A methionine at the end of a helix, touched by two aromatic rings of a nanobody, marks this site on HicA, the toxin of a Lachnospiraceae toxin-antitoxin system. None of these binders has been made or tested; their structures and binding effects are all predictions.

Target: MMAPNIKDMENRLNTLYWTDSEKYMELLDVIKGMGFKVYRNTNGKHRVRMDMSNAFGGIFKDIL

Starting nanobody: AVQLQASGGGFVQPGGSLRLSCAASGFSISDYDMGWFRQAPGKEREFVSAIFRAFGYTYYADSVKGRFTISRDNSKNTVYLQMNSLRAEDTATYYCAARSRYDGLVSTPESYDYWGQGTQVTVSS

Predicted starting complex, target first:
């Protein structure tokens, strides 16, 4: 049983992105199902945020 | 053929505890996100908690965080809601639901495909 933890979700996404695309997509669905927004920054790391307003002015590689 | 059977409701004093069960038949809960909702008379149906089919994540409405715990037992095809520190405001009919889709918020009733009949929880002094 796991309560949401933003850093844990980001770390799992960063690992699965390179190792298991099916599990990666499944995790994205779970995170978005909780109302979080997900994007990759310019260094390729995933960020999970409750909203995108604090990301204004940031440069994104991918918005997911 | 698909059924969800919620049970375990009852009468309890404020501060008390209850455990609800939701037994599924006709499908495996391991393939579904499972949720609990509640509805008091004259009010709209309200999200309580959900447990995702993958990764073990759970999600709670703010009003129940720290008091309620959702869990699942895939071998019994059953979802549970442990309710502690119950308050008068928790009085409602509790419904369990299952969703197969991945889109939409887990807190949105419209994202759920199957609904059980409710079980009544009454918290009164």
């Amino acid at each position: 049983m796991m309560a949401p933890n933003i850093k844990d979700m980001e770390n799992r996404l960063n690992t699965l992105y390179w190792t298991d695309s099916e599990k990666y997509m499944e995790l994205l669905d779970v995170i978005k199902g909780m109302g979080f927004k997900v994007y990759r920054n310019t260094n390729g790391k995933h960020r999970v945020r409750m909203d995108m307003s604090n990301a204004f002015g940031g440069i994104f590689k991918d918005i997911l | 053929a698909v059924q969800l059977q919620a049970s375990g409701g009852g009468f309890v004093q404020p501060g008390g505890s209850l455990r609800l069960s939701c037994a599924a038949s006709g499908f495996s809960i391991s393939d579904y996100d499972m949720g609990w909702f509640r509805q008091a008379p004259g009010k709209e149906r309200e999200f309580v908690s959900a447990i995702f089919r993958a990764f073990g994540y759970t999600y709670y409405a703010d009003s129940v965080k720290g008091r309620f715990t959702i869990s699942r037992d895939n071998s019994k095809n059953t979802v549970y809601l442990q309710m502690n520190s119950l308050r008068a405001e928790d009085t409602a009919t509790y419904y369990c639901a299952a969703r197969s889709r991945y889109d939409g918020l887990v807190s949105t009733p419209e994202s759920y495909d199957y609904w059980g009949q409710g079980t009544q929880v009454t918290v009164s002094s």

Numbering is sequential along each chain. That methionine is the target's Met34, and the rings are Phe52 and Tyr59 of the binder's CDR2 loop. This loop also meets the target's N-terminus, while CDR3 reaches target Asp29 and Gly33. All substitutions are in the binder.

## Mutant 1

What happens with phenylalanine 52 to tyrosine, tyrosine 57 to isoleucine and threonine 58 to methionine?

Prediction: Predicted affinity falls sharply, and no reliable complex emerges. Originally, Phe52 rests on target Val30, Gly33 and Met34, Tyr57 fills a hydrophobic patch and hydrogen-bonds to target Asp8, and Thr58 binds the target's Met2 backbone. Disturbing any of them could be responsible.

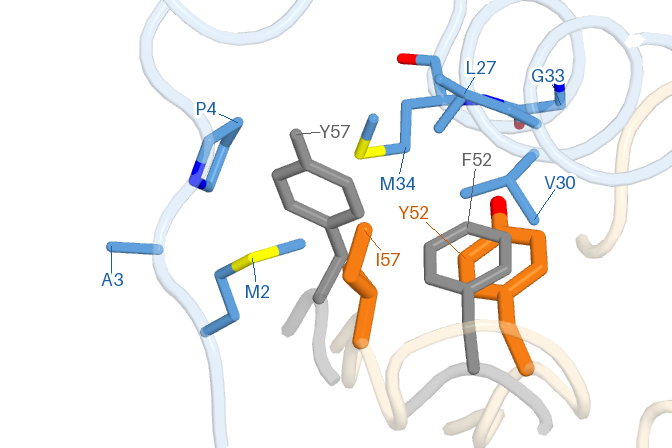
Tyrosine 57 to isoleucine and phenylalanine 52 to tyrosine (old gray, new orange), near target Val30 and Met34 (blue). Dashes in these pictures mark polar contacts in a single prediction; the text goes by what most predictions agree on, which may be fewer bonds.

## Mutant 2

What about threonine 58 to tyrosine with valine 106 to leucine?

Prediction: Modelled affinity falls steeply, leaving the binder's placement uncertain. Both original residues make backbone hydrogen bonds, Thr58 with target Met2 and CDR3's Val106 with target Gly33. Their beta-branched side chains may help align those backbones.

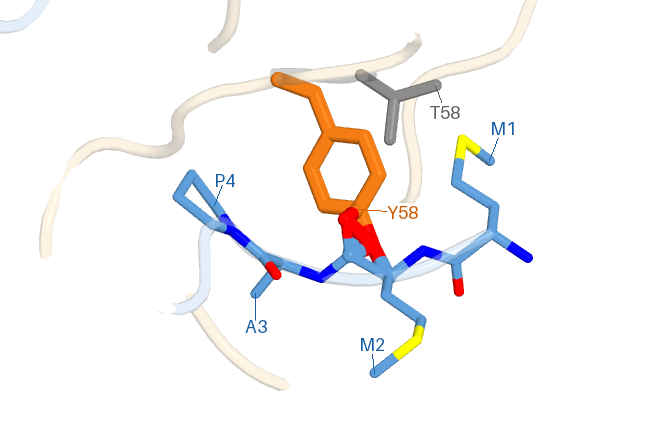
Threonine 58 to tyrosine, near target Met1 and Met2.

## Mutant 3

How do phenylalanine 52 to isoleucine, phenylalanine 55 to tyrosine and arginine 99 to glutamine fare?

Prediction: Expected affinity falls far, with no dependable structure. Phe55 had lain against target Leu16, Lys23, Glu26 and Leu27, while Arg99 had no lasting contact. Losing the flat ring at 52 is one possible cause.

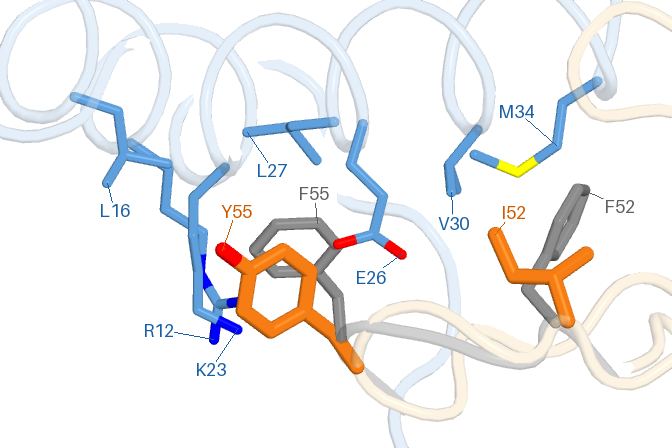
Phenylalanine 55 to tyrosine and phenylalanine 52 to isoleucine, overlaid on the earlier pose near target Leu27 and Val30.

## Mutant 4

What follows from phenylalanine 52 to glycine and tyrosine 57 to phenylalanine?

Prediction: A large fall in computed affinity follows. The new contacts are uncertain, but glycine has no side chain to cover target Val30 and Met34, and phenylalanine lacks a hydroxyl for target Asp8.

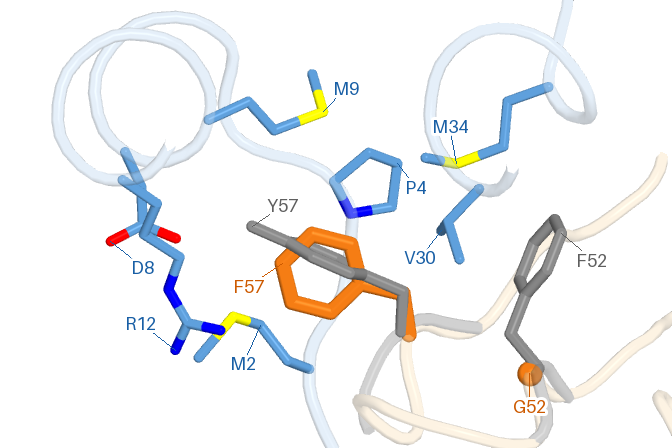
Tyrosine 57 to phenylalanine and phenylalanine 52 to glycine, overlaid on the earlier pose near target Asp8 and Met34.

## Mutant 5

And alanine 54 to isoleucine, phenylalanine 55 to aspartate and tyrosine 57 to tryptophan?

Prediction: Predicted affinity falls heavily, and the binder finds no clear position. Aspartate would bring a negative charge beside target Glu26 and Leu27, while the larger residues at 54 and 57 may crowd the helix.

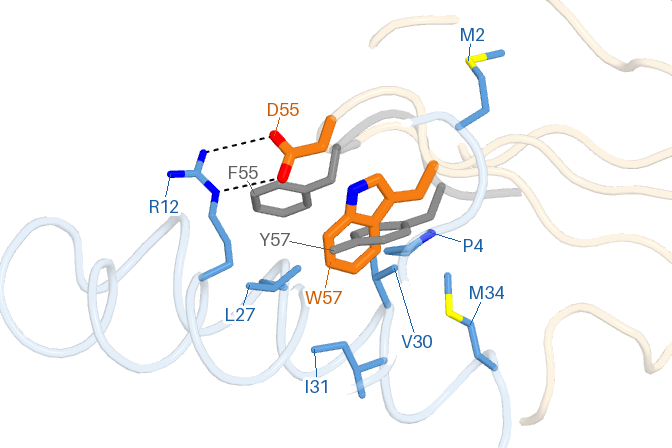
Tyrosine 57 to tryptophan and phenylalanine 55 to aspartate, near target Arg12 and Leu27.

## Mutant 6

What do alanine 54 to tyrosine, threonine 58 to phenylalanine and valine 106 to serine do?

Prediction: Modelled affinity falls sharply, without a trustworthy complex. Rings replace small residues that had touched target Glu26 and Met1, and both backbone pairings could be disturbed.

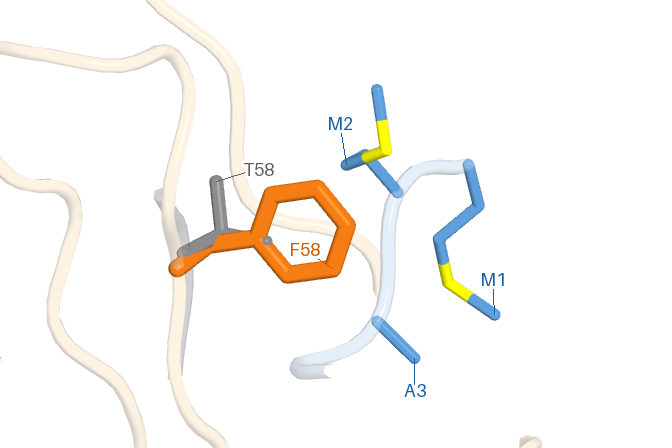
Threonine 58 to phenylalanine, near target Met1 and Met2.

## Mutant 7

What comes of isoleucine 51 to phenylalanine, tyrosine 57 to methionine and tyrosine 102 to arginine?

Prediction: Predicted affinity rises, and all three substitutions enter the best design so far. The contacts do not explain why. Position 51 leaves target Met1, and Phe55 leaves target Leu16. Met57 touches target Leu27, Val30 and Met34 but lacks the bond to Asp8. Arg102 only grazes target Glu26 and Asp29, though its positive charge may suit them.

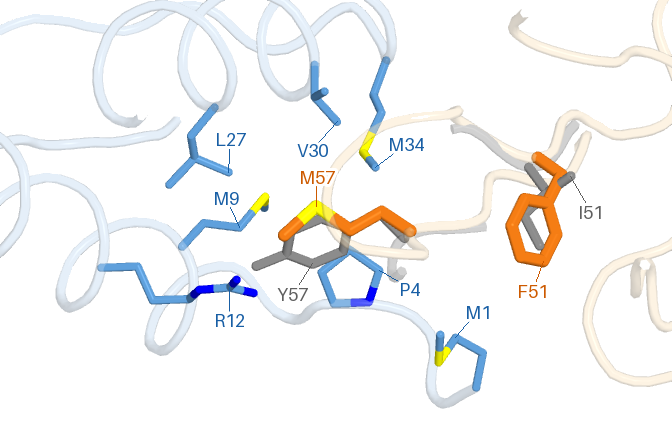
Tyrosine 57 to methionine and isoleucine 51 to phenylalanine, near target Met1, Leu27 and Met34.

## Mutant 8

How about phenylalanine 52 to leucine, phenylalanine 55 to asparagine and valine 106 to aspartate?

Prediction: Against the new best design so far, expected affinity falls steeply. No convincing arrangement forms, perhaps because two rings that covered the target helix from Lys23 to Met34 are gone.

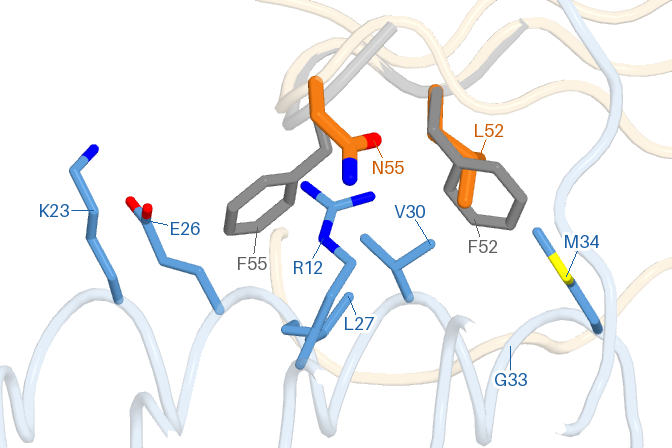
Phenylalanine 55 to asparagine and phenylalanine 52 to leucine, overlaid on the earlier pose near target Leu27 and Val30.

## Mutant 9

What is the effect of alanine 54 to leucine with arginine 102 to glycine?

Prediction: Computed affinity falls a long way, and the complex is unresolved. Ala54 only brushed target Val30, and Arg102 the two acids, so contacts explain little. Glycine removes a charge and may loosen CDR3.

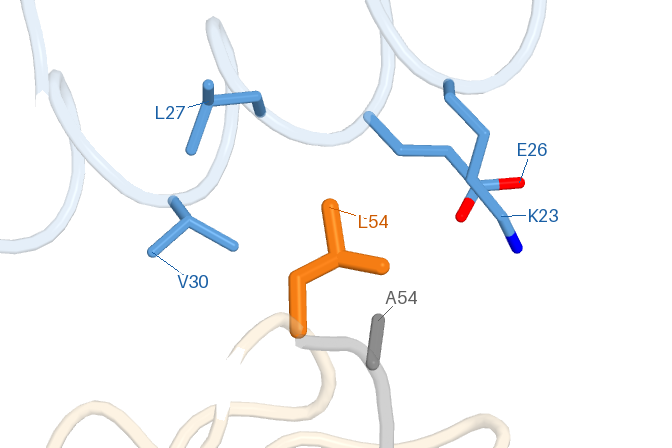
Alanine 54 to leucine, near target Glu26 and Val30.

## Mutant 10

What about alanine 54 to phenylalanine with phenylalanine 55 to tyrosine?

Prediction: Predicted affinity holds about level, and neither substitution is kept. Phe54 lies against target Glu26 and Val30, Tyr55 hydrogen-bonds to the target's Lys23 backbone, and Arg102 forms a salt bridge with target Asp29. Added contacts need not improve a design.

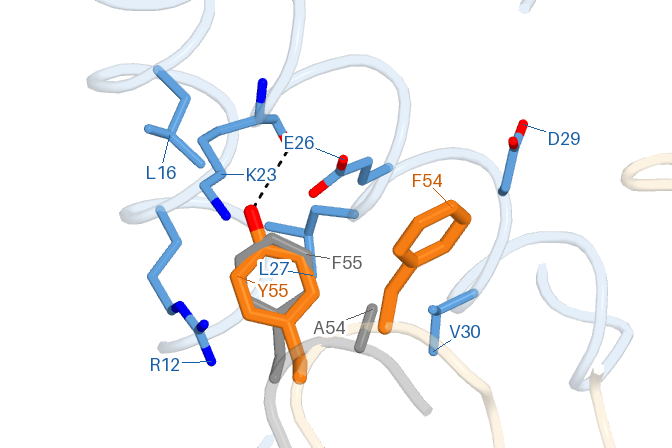
Phenylalanine 55 to tyrosine and alanine 54 to phenylalanine, near target Lys23 and Glu26.

## Mutant 11

How do leucine 105 to glycine and valine 106 to alanine fare?

Prediction: There is a large fall in modelled affinity, with no settled binding position. Leu105 had only skimmed target residues 32 to 35. Trimming both side chains may unsettle the loop that bonds to target Gly33.

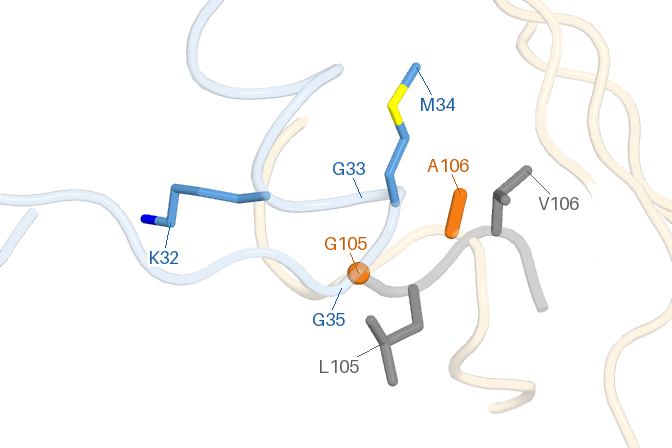
Leucine 105 to glycine and valine 106 to alanine, near target Gly33 and Met34.

## Mutant 12

What happens with methionine 57 to tyrosine and aspartate 103 to tyrosine?

Prediction: Predicted affinity rises, and both join the best design so far. Tyr57 keeps methionine's contacts, adds target Pro4 and Met9, and bonds to Asp8 again. Phe55 regains target Leu16, Thr58 pairs backbones with target Met2, and Arg102 forms a salt bridge with target Glu26. Tyr103 makes no lasting contact, but removing a negative charge could also help, so the credit cannot be divided.

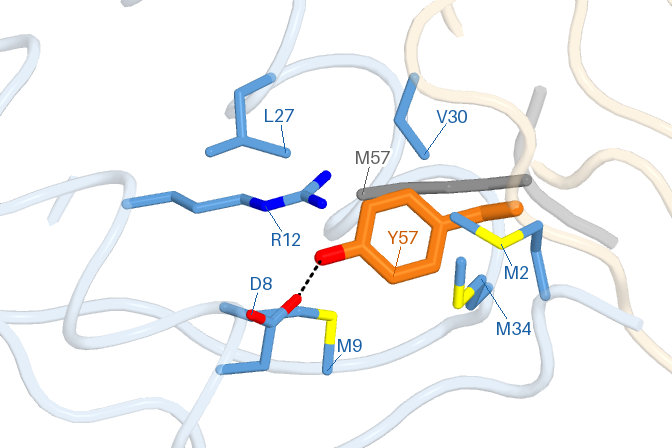
Methionine 57 to tyrosine, near target Asp8 and Met9.

## Mutant 13

And phenylalanine 52 to methionine, glycine 56 to asparagine and tyrosine 59 to tryptophan?

Prediction: Expected affinity falls. Trp59 reaches target Pro4, Phe36 and Met50 but gives up tyrosine's hydrogen bond to the Met34 backbone. Met52 loses target Gly33, and Asn56 holds nothing steadily. The Arg102 salt bridge, one Thr58 hydrogen bond and Tyr57's contact with target Leu27 also go, apparently outweighing the added packing.

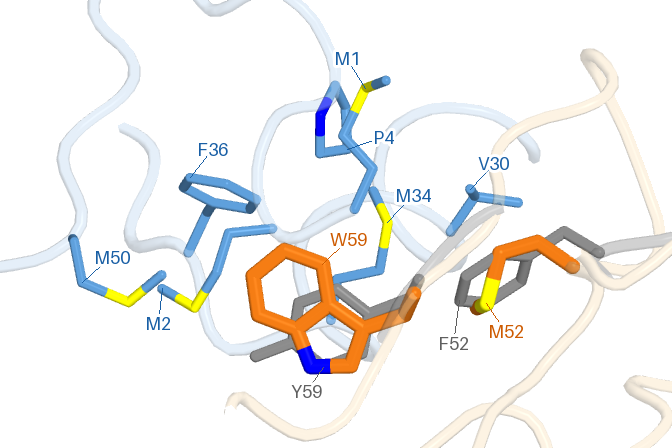
Tyrosine 59 to tryptophan and phenylalanine 52 to methionine, near target Met34, Phe36 and Met50.

## Mutant 14

What do glycine 56 to tryptophan and threonine 58 to glutamate do?

Prediction: Computed affinity falls sharply. Glu58 loses both of threonine's hydrogen bonds to target Met2 and merely brushes Met1 and Pro4. Trp56 finds no steady partner to compensate.

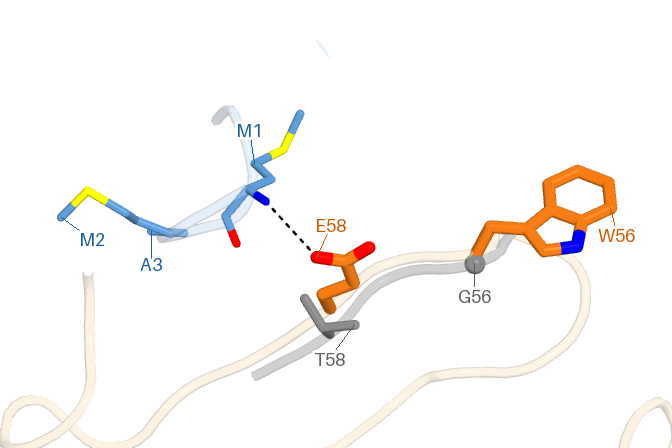
Threonine 58 to glutamate and glycine 56 to tryptophan, near target Met1 and Met2.

## Mutant 15

What follows from alanine 54 to tyrosine and tyrosine 57 to isoleucine?

Prediction: The fall in predicted affinity is large. Tyr54 settles against target Glu26 and Val30, but Ile57 keeps only Val30. It seems too short to span the hydrophobic patch, and its side chain cannot bond to target Asp8.

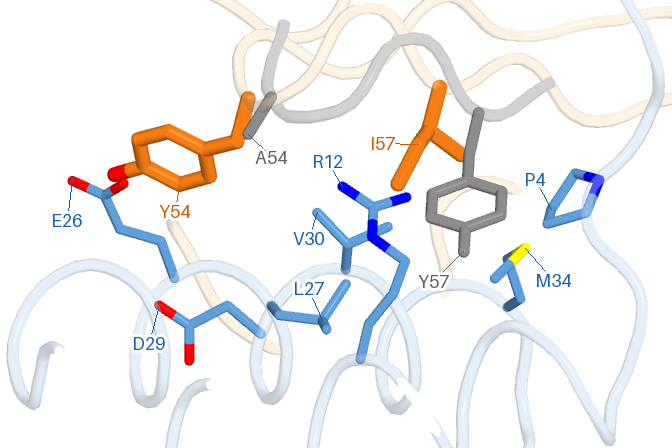
Tyrosine 57 to isoleucine and alanine 54 to tyrosine, near target Glu26 and Val30.

## Mutant 16

How about tyrosine 57 to phenylalanine, arginine 102 to tyrosine and serine 107 to threonine?

Prediction: Modelled affinity falls heavily, and the geometry becomes unreliable. Ser107 had no stable contact, so the likelier causes are losing the hydroxyl for target Asp8 and the charge for target Glu26.

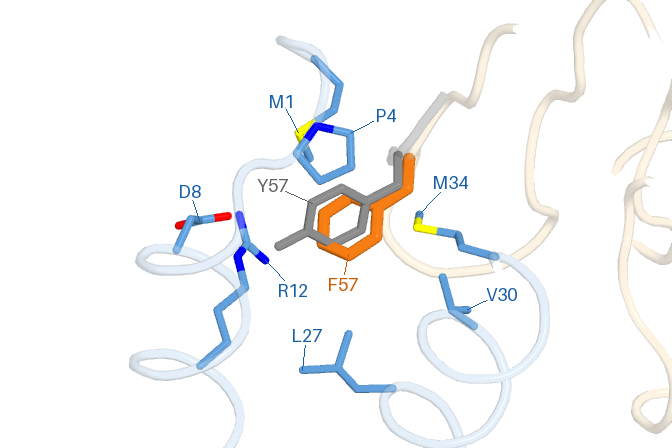
Tyrosine 57 to phenylalanine, near target Pro4 and Asp8.

## Mutant 17

What comes of glycine 56 to tryptophan with valine 106 to serine?

Prediction: Expected affinity falls steeply, with no credible complex. Tryptophan may not fit where glycine skirts target Met2, and serine may give less support to the backbone bond with target Gly33.

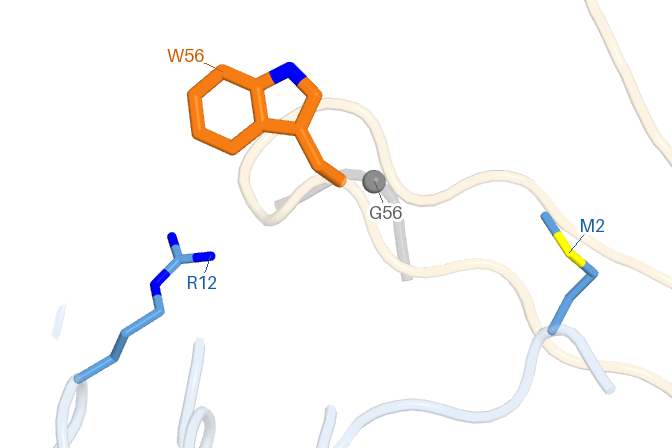
Glycine 56 to tryptophan, near target Met2 and Arg12.

## Which design comes out best?

Mutant 12 does, with predicted affinity far above the start, though its modelled interface is only moderately certain. It carries isoleucine 51 to phenylalanine, tyrosine 102 to arginine and aspartate 103 to tyrosine, with Tyr57 restored.

Final nanobody: AVQLQASGGGFVQPGGSLRLSCAASGFSISDYDMGWFRQAPGKEREFVSAFFRAFGYTYYADSVKGRFTISRDNSKNTVYLQMNSLRAEDTATYYCAARSRRYGLVSTPESYDYWGQGTQVTVSS

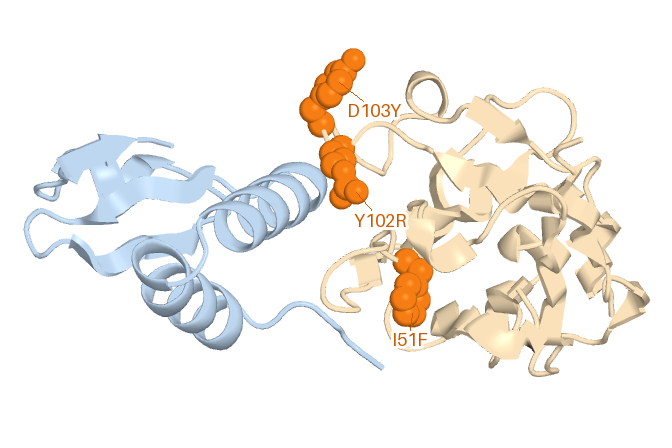
The final complex, with the target pale blue, the binder pale orange and side chains that differ from the start as orange spheres.

## What does this target want?

The predictions favor an aromatic CDR2: Phe52 over target Val30 and Met34, Phe55 against target Leu16 and Leu27, Tyr57 spanning the hydrophobic patch to target Asp8, and Tyr59 bonded to the target's Met34 backbone. They also favor beta-branched Thr58 and Val106 at the backbone pairings with target Met2 and Gly33, and a positive Arg102 beside target Glu26 and Asp29.

They disfavor removing the rings at 52 and 55, replacing Gly56, Thr58 or Val106, and trading hydrogen bonds for bulk. Every mutant combines substitutions, so these preferences for single positions remain inferences.